# Minibinder design against a Vibrionaceae DUF4123 domain-containing protein

The starting design is a helical minibinder of 64 residues that sits with helix 3 against the target, flanked by helices 1 and 4. The target is a DUF4123 domain-containing protein from Vibrionaceae, possibly a single domain of it. All structures and binding effects here are computed, not measured, and may be mistaken.

Target sequence: MGVSLESFFQNSGNRYWIVADPVRVPEIKSFLYQHEPKADVITLLSDPAFEHLKEVSPIASPLEATLELKTRLMNDEVFSSSCIFLKADTQVENDQLIEHLRALLTVTVEEYLTYFRYYSSSFWRMHASDINERDLNCILGPFSSIAWFTSESSCLSVIHPKHVDIENLKKATSPIRLHSAVFKELV

Starting design: MSERMKKIADEFHEIFKNSKDLEEVEKEIEKLAEKYPDDEAFRFVLQIYRNFPDALFLMLYKKR

Computed backbone of the complex, before any changes:
Amino acid sequence: MGVSLESFFQNSGNRYWIVADPVRVPEIKSFLYQHEPKADVITLLSDPAFEHLKEVSPIASPLEATLELKTRLMNDEVFSSSCIFLKADTQVENDQLIEHLRALLTVTVEEYLTYFRYYSSSFWRMHASDINERDLNCILGPFSSIAWFTSESSCLSVIHPKHVDIENLKKATSPIRLHSAVFKELV
Amino acid sequence: MSERMKKIADEFHEIFKNSKDLEEVEKEIEKLAEKYPDDEAFRFVLQIYRNFPDALFLMLYKKR
């Protein structure tokens, strides 16, 4: 069973982020700016080589998690299945968080550079239990937890890596290397 | 790798820009693949572009 939306978005000592797929939800940017006071939408596919893809890039934004967002998530499966949520300690700089989210789109699996759609809730629904703890720590980086909607419930599944070292995470380098067998499907 | 990826991505951009439909895009990508046999950068750029084929075509190049 999962965690309630209210439980995940508790306002003590944490900052919250959404990472979303604007191809699946074309109105996501305008929705966030309309309903989320902290919205600051960041394009994640930032490599100059892919400047032509900016309009279809996954995006990230800080959240307050307003009633409007929570209501939309509970009532619109296309919306809720097109995003994931992250929690970060207030001590972690936003630039470090953004840098990590950008780096995570391009990982190394068995020495092959691989596009990782970590913002896909279906990936987490299918594979989360098959990801080893070392990989989860690498995926989370400076974030303390990641959450996604379970299929037809209004509940979130949440992962909390056990060993977060903020000083080492501030030095996160590219490329991120992932080793769990489940990532071979991405190659 | 970054410089090579940019060259390849620019070639993909030209294919999407100049093609009439997705069938022609796929045909042109097959031709481009012959220029880059067993090329890791090509494989990766292709993977990126295949994540967005219909939306990219409509949003960026042929949205009319």

Binder helix 3 spans the target's Y112–Y115 strand and its loop around F50. Helix 1 meets target A49, F50 and H52, while helix 4 and the loop before it cover target V23, L53, E55 and V56. Every edit is to the binder, and the starting design is the first lead.

Trial 1. What E40→P does, basically, is leave predicted binding as it was. In helix 3, the glutamate packs against target Y112 and hydrogen-bonds to the backbone of target L113, whereas proline makes no lasting contact. Those interactions appear dispensable, or are offset by new packing of binder R43 on target V187 and binder L60 on target V56. The edit is not kept.

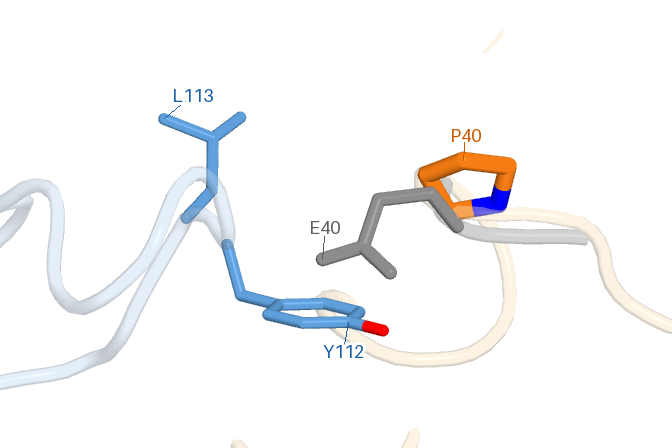
E40→P near target Y112 and L113, with the old side chain gray, the new one orange and target residues blue. The close-ups each come from a single predicted structure, whose polar contacts are dashed; the text follows the consensus of the predictions, so the two can differ.

Trial 2. Once F44→W is made, the modelled interaction with the target is undermined. This helix 3 phenylalanine reaches both the target's F50 and its strand residues T106, L113, T114 and Y115. Tryptophan holds the strands but loses F50, and binder E40 loses its backbone hydrogen bond. The larger ring probably fits less well between loop and strands.

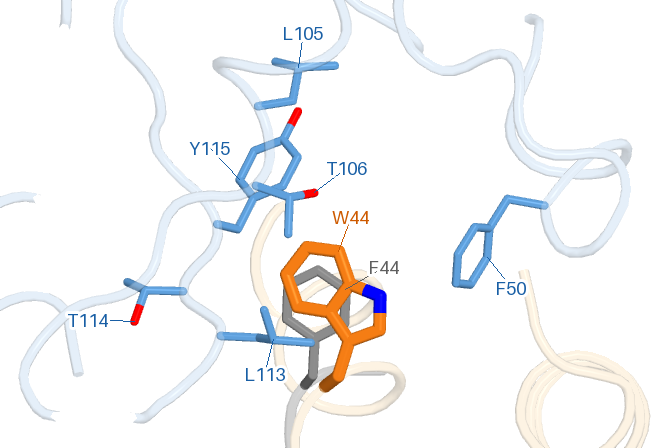
F44→W among target F50, L105, T106, L113, T114 and Y115.

Trial 3. Our calculations indicate that R43→L with F52→I disfavors complex formation. Leucine in helix 3 cannot replace arginine's hydrogen bond to the target L113 backbone. In the following loop, isoleucine keeps target V56 but no longer reaches V23. Binder Q47 also loses its bond to target L186, though binder Y49 gains one to target H52. Either edit could be responsible.

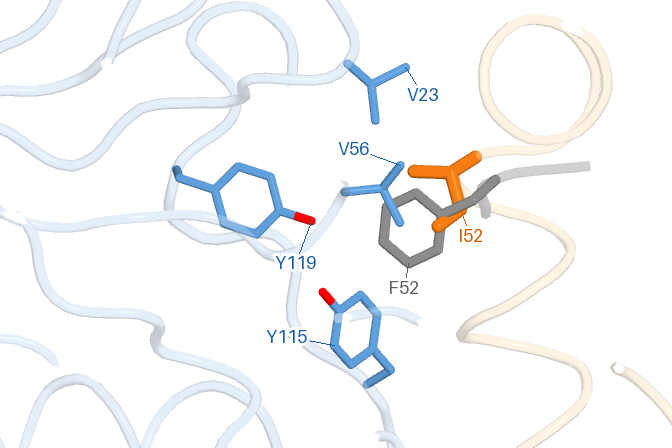
F52→I with target V23, V56, Y115 and Y119.

Trial 4. A55→M has essentially no effect on predicted binding. Alanine and methionine both rest on target V23 from helix 4, so the longer side chain finds no new partner, and binder Q47 stops packing on target Y115. Alanine stays.

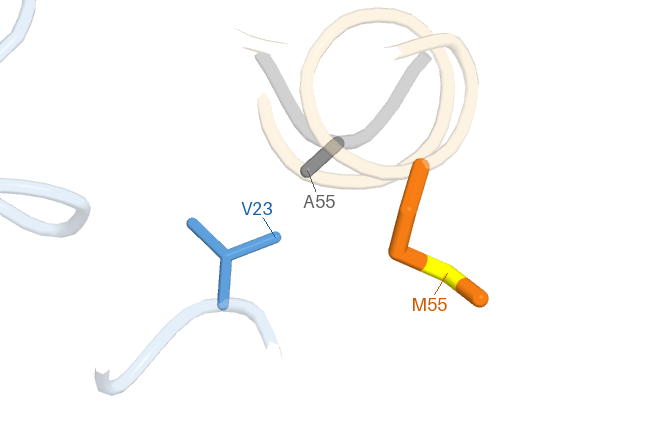
A55→M beside target V23.

Trial 5. With V45→A, the computed interaction is preserved as in the current lead. The helix 3 valine lies against target F50, which alanine only grazes. Binder Y49 now packs on F50 and binder M5 on target A49, which may make up the difference. The lead is unchanged.

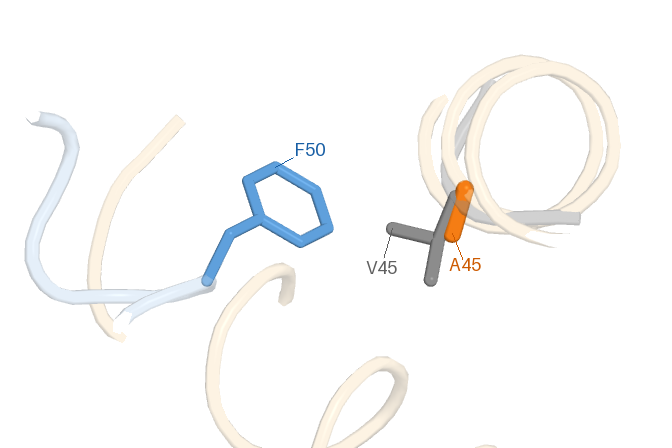
V45→A beside target F50.

Trial 6. Our calculations indicate that A9→S favors complex formation. Serine in helix 1 retains alanine's packing on target F50 and adds a hydrogen bond to the backbone of target A49. A small hydroxyl able to reach the loop's backbone plausibly explains the gain, even though binder E40 loses its bond to target L113. This becomes the current lead.

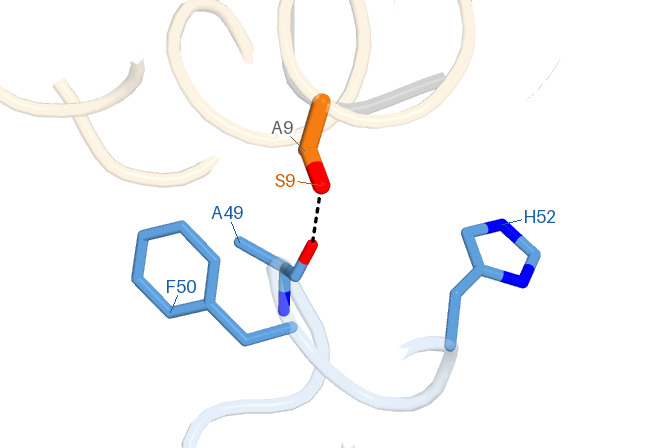
A9→S with target A49, F50 and H52.

Trial 7. What Q47→F, Y49→I and A55→F do together is reduce predicted binding. Phenylalanine at 47 lies along target L113–Y115 but cannot form glutamine's hydrogen bonds to the backbone of target Y115 and L186. Isoleucine hardly reaches target L53, where tyrosine packed, and the ring at 55 trades target V23 for H52, L53 and V56. The binder shifts, and its F44 loses target T106. The added nonpolar contact apparently does not repay these losses, though no one edit can be blamed.

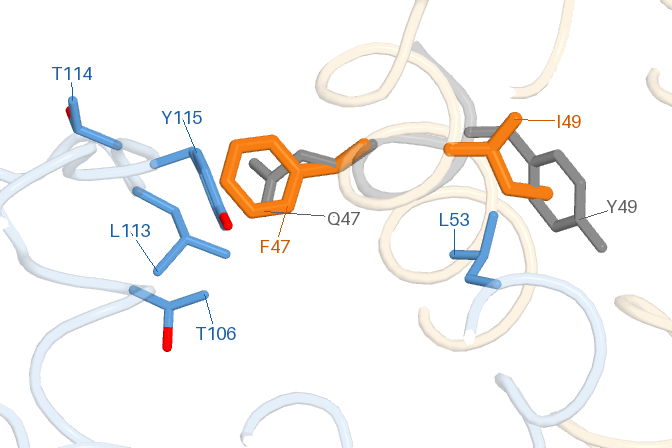
Q47→F and Y49→I with target L53, T106 and L113–Y115, the old binder laid onto the new pose.

Trial 8. Once E40→R, F44→Q and K63→R are made, the modelled interaction is severely undermined. Arginine at 40 picks up target L113, but glutamine at 44 keeps only L113 from phenylalanine's broad footprint. In helix 4, arginine fails to maintain lysine's salt bridge with target E55. A polar side chain in the largely hydrophobic site at 44 is a likely cost, and the lost charge pair may add to it.

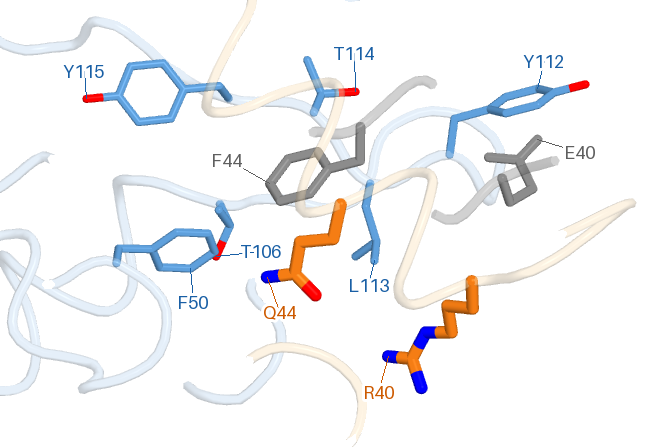
F44→Q and E40→R with target F50, T106 and Y112–Y115.

Trial 9. Our calculations indicate that D10→E, R43→H and A55→P jointly disfavor complex formation. The longer acid in helix 1 loses aspartate's hydrogen bond to target H52. Histidine gives up the bond to the target L113 backbone and only brushes target V187. Proline leaves target V23 and may also distort helix 4. Binder Q47 loses contacts too, so the cost could have several sources.

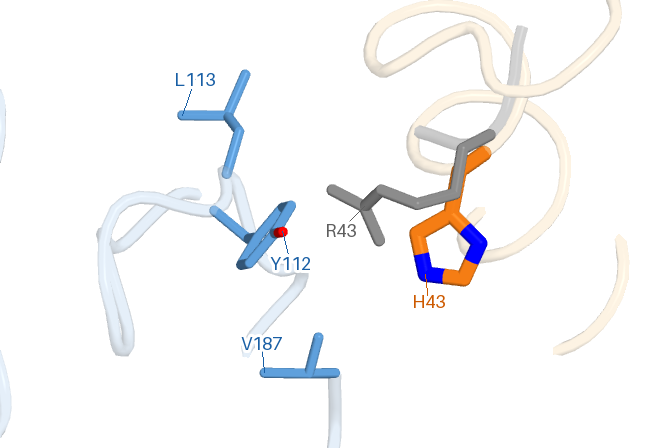
R43→H with target Y112, L113 and V187.

Trial 10. The effect of F44→S with F52→M is a large drop in predicted binding. Serine is left just skimming target L113, and methionine moves from target V56 to L53 and Y115. The binder repositions, losing the hydrogen bonds from its D10 to target H52 and its R43 to target L113. Removing the ring at 44 is the likelier cause, given trials 2 and 8, but it is not isolated here.

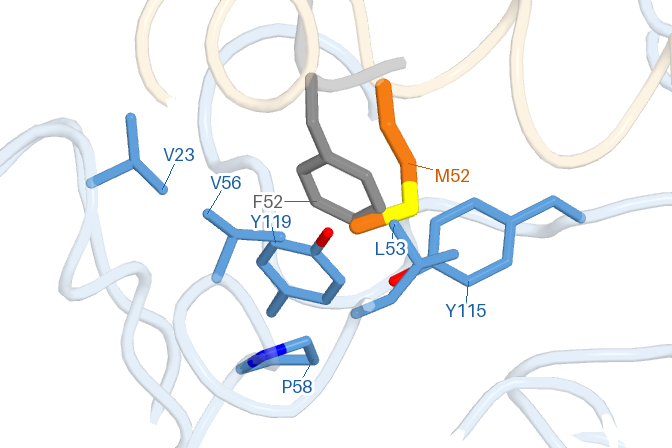
F52→M with target V23, L53, V56, P58, Y115 and Y119.

Trial 11. Once I48→V and N51→Q are made, the computed interaction is strengthened. Both helix 3 positions keep their partners: target F50 and Y115 for 48, and target Y115 and R117 for 51. Binder S9 even stops packing on target F50. A subtly better fit around Y115 is possible, but the contacts do not explain the gain. The pair is carried into the current lead.

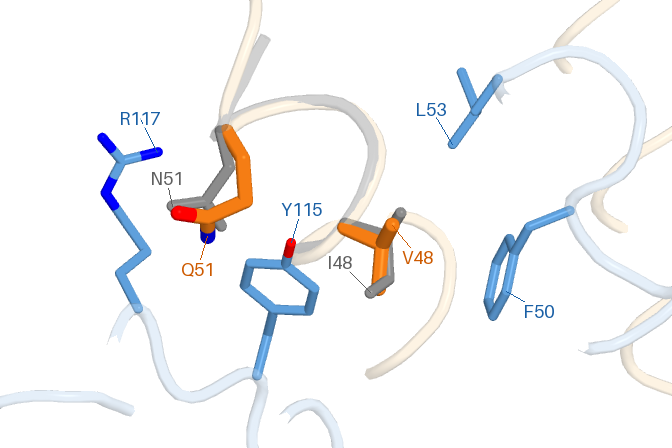
I48→V and N51→Q with target F50, L53, Y115 and R117.

Trial 12. Our calculations indicate that D10→R with F44→M disfavors complex formation. Arginine removes a like-charge approach to target E51, but forms no lasting contact and forfeits the hydrogen bond to target H52. Methionine, like tryptophan earlier, covers the target's strands and misses its F50. This suggests that hydrophobicity alone is not enough at 44, although D10→R may share the cost.

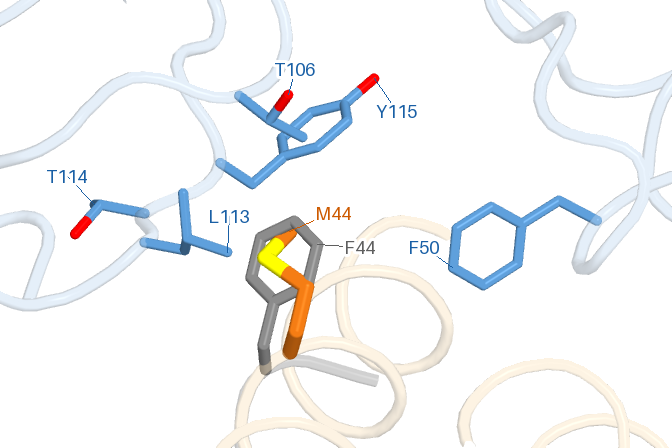
F44→M among target F50, T106, L113, T114 and Y115.

Trial 13. What Y49→S does, basically, is sharply reduce predicted binding. Tyrosine in helix 3 packs on target L53, while serine instead hydrogen-bonds to target H52. Nearby, binder V45 loses target F50, and binder S9 replaces D10 in bonding to H52. The new polar contacts seem a poor substitute for a large ring covering the leucine.

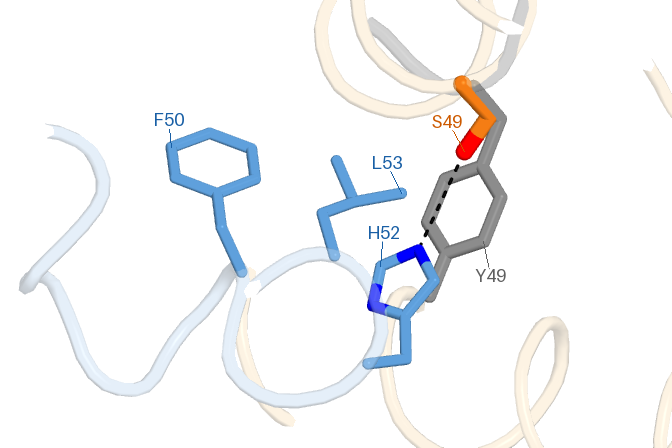
Y49→S with target F50, H52 and L53.

Trial 14. With K6→L and L60→N, the modelled interaction remains about as in the current lead. Leucine in helix 1 keeps lysine's packing on target P48 and A49 without its salt bridge to target E51, so that charge pair appears optional. Neither residue at 60, in helix 4, touches the target consistently. The edits are not kept.

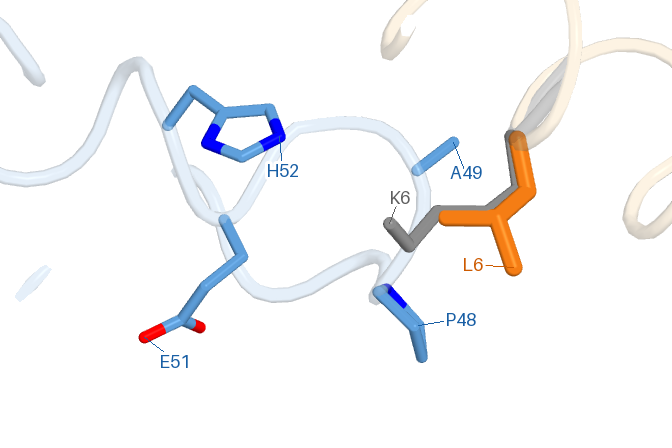
K6→L with target P48, A49, E51 and H52.

Trial 15. Our calculations indicate that S9→Y, F44→S and V48→W together strongly disfavor complex formation. The variant has no reliable placement on the target, so its contacts cannot be read. In the current lead, binder S9 bonds to target A49, and binder F44 and V48 both rest on target F50 and Y115. Two bulky rings may crowd this region while serine leaves a gap at 44.

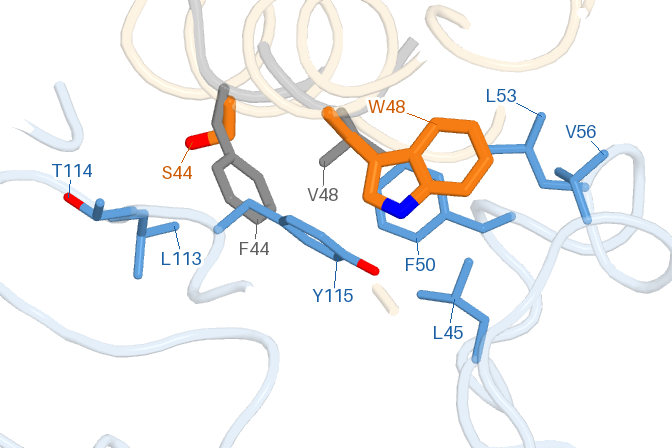
V48→W and F44→S with target L45, F50, L53, V56 and L113–Y115, the variant laid onto the earlier design's pose.

Trial 16. H13→Y leaves predicted binding much as it was. Either ring packs on target H52 from helix 1. Binder S9 regains target F50, while binder K6 loses target P48 and binder R43 loses target Y112, in what looks like an even exchange. The lead stays.

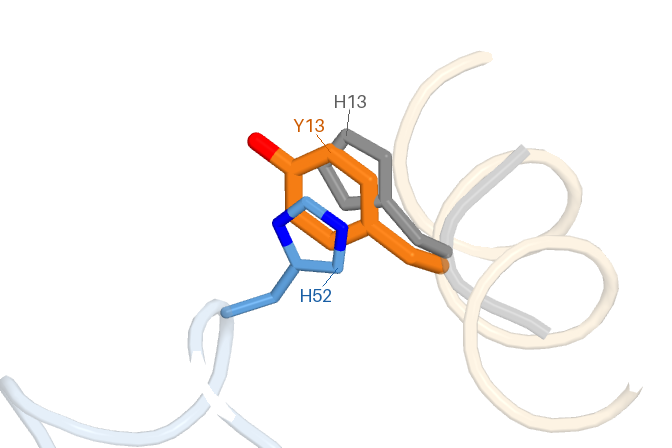
H13→Y beside target H52.

Trial 17. Once H13→Y, R50→S and L60→V are made, the computed interaction is strengthened. Tyrosine again packs on target H52, and binder positions 50 (helix 3) and 60 (helix 4) have no lasting target contact before or after. Binder Q51 gains a hydrogen bond to target R117 and binder S9 packs on target F50, while binder K6 loses target P48 and binder D10 its bond to target H52. Since H13→Y alone is neutral, the gain probably needs at least one of the other edits, acting indirectly. All three are kept.

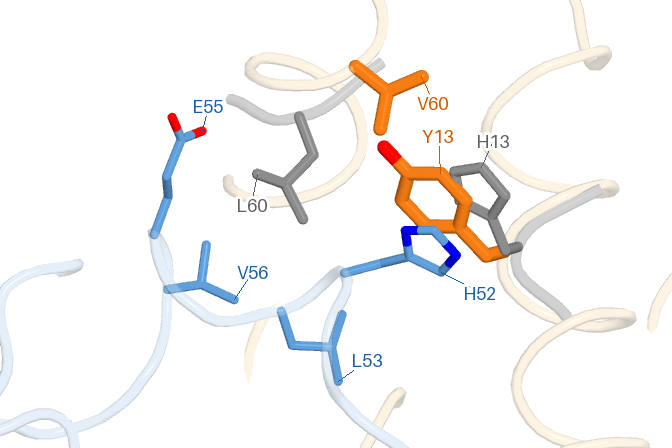
H13→Y and L60→V with target H52, L53, E55 and V56.

The best design overall is that of trial 17, carrying A9→S, H13→Y, I48→V, R50→S, N51→Q and L60→V. Its interface is modelled with confidence, and it is predicted to bind far better than the start.

Final design: MSERMKKISDEFYEIFKNSKDLEEVEKEIEKLAEKYPDDEAFRFVLQVYSQFPDALFLMVYKKR

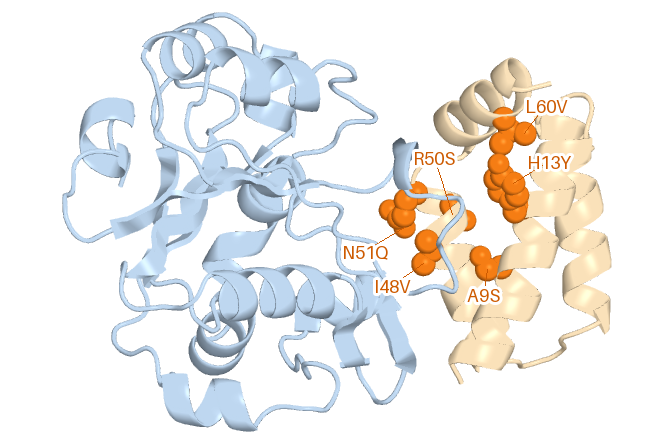
The final complex, with the target pale blue, the binder pale orange and side chains that differ from the start as orange spheres.

The predictions favor a hydrophobic center on helix 3: phenylalanine at binder 44, spanning target F50 and the strands, and tyrosine at 49, covering target L53. Beside these, they favor a compact nonpolar residue at 48 together with glutamine at 51, near target Y115 and R117. Small, polar serine at 9 suits the target A49 backbone. Binder Q47, which bonds to the target Y115 backbone, along with R43, F52 and K63, seems worth keeping, though each is changed only alongside other edits. Binder positions 6, 13, 40, 45 and 55 each tolerate at least one substitution. The predictions argue against replacing F44, even with another hydrophobic residue, and against shrinking Y49. With less certainty, they also disfavor bulky rings at 9, 47, 48 and 55, and proline at 55.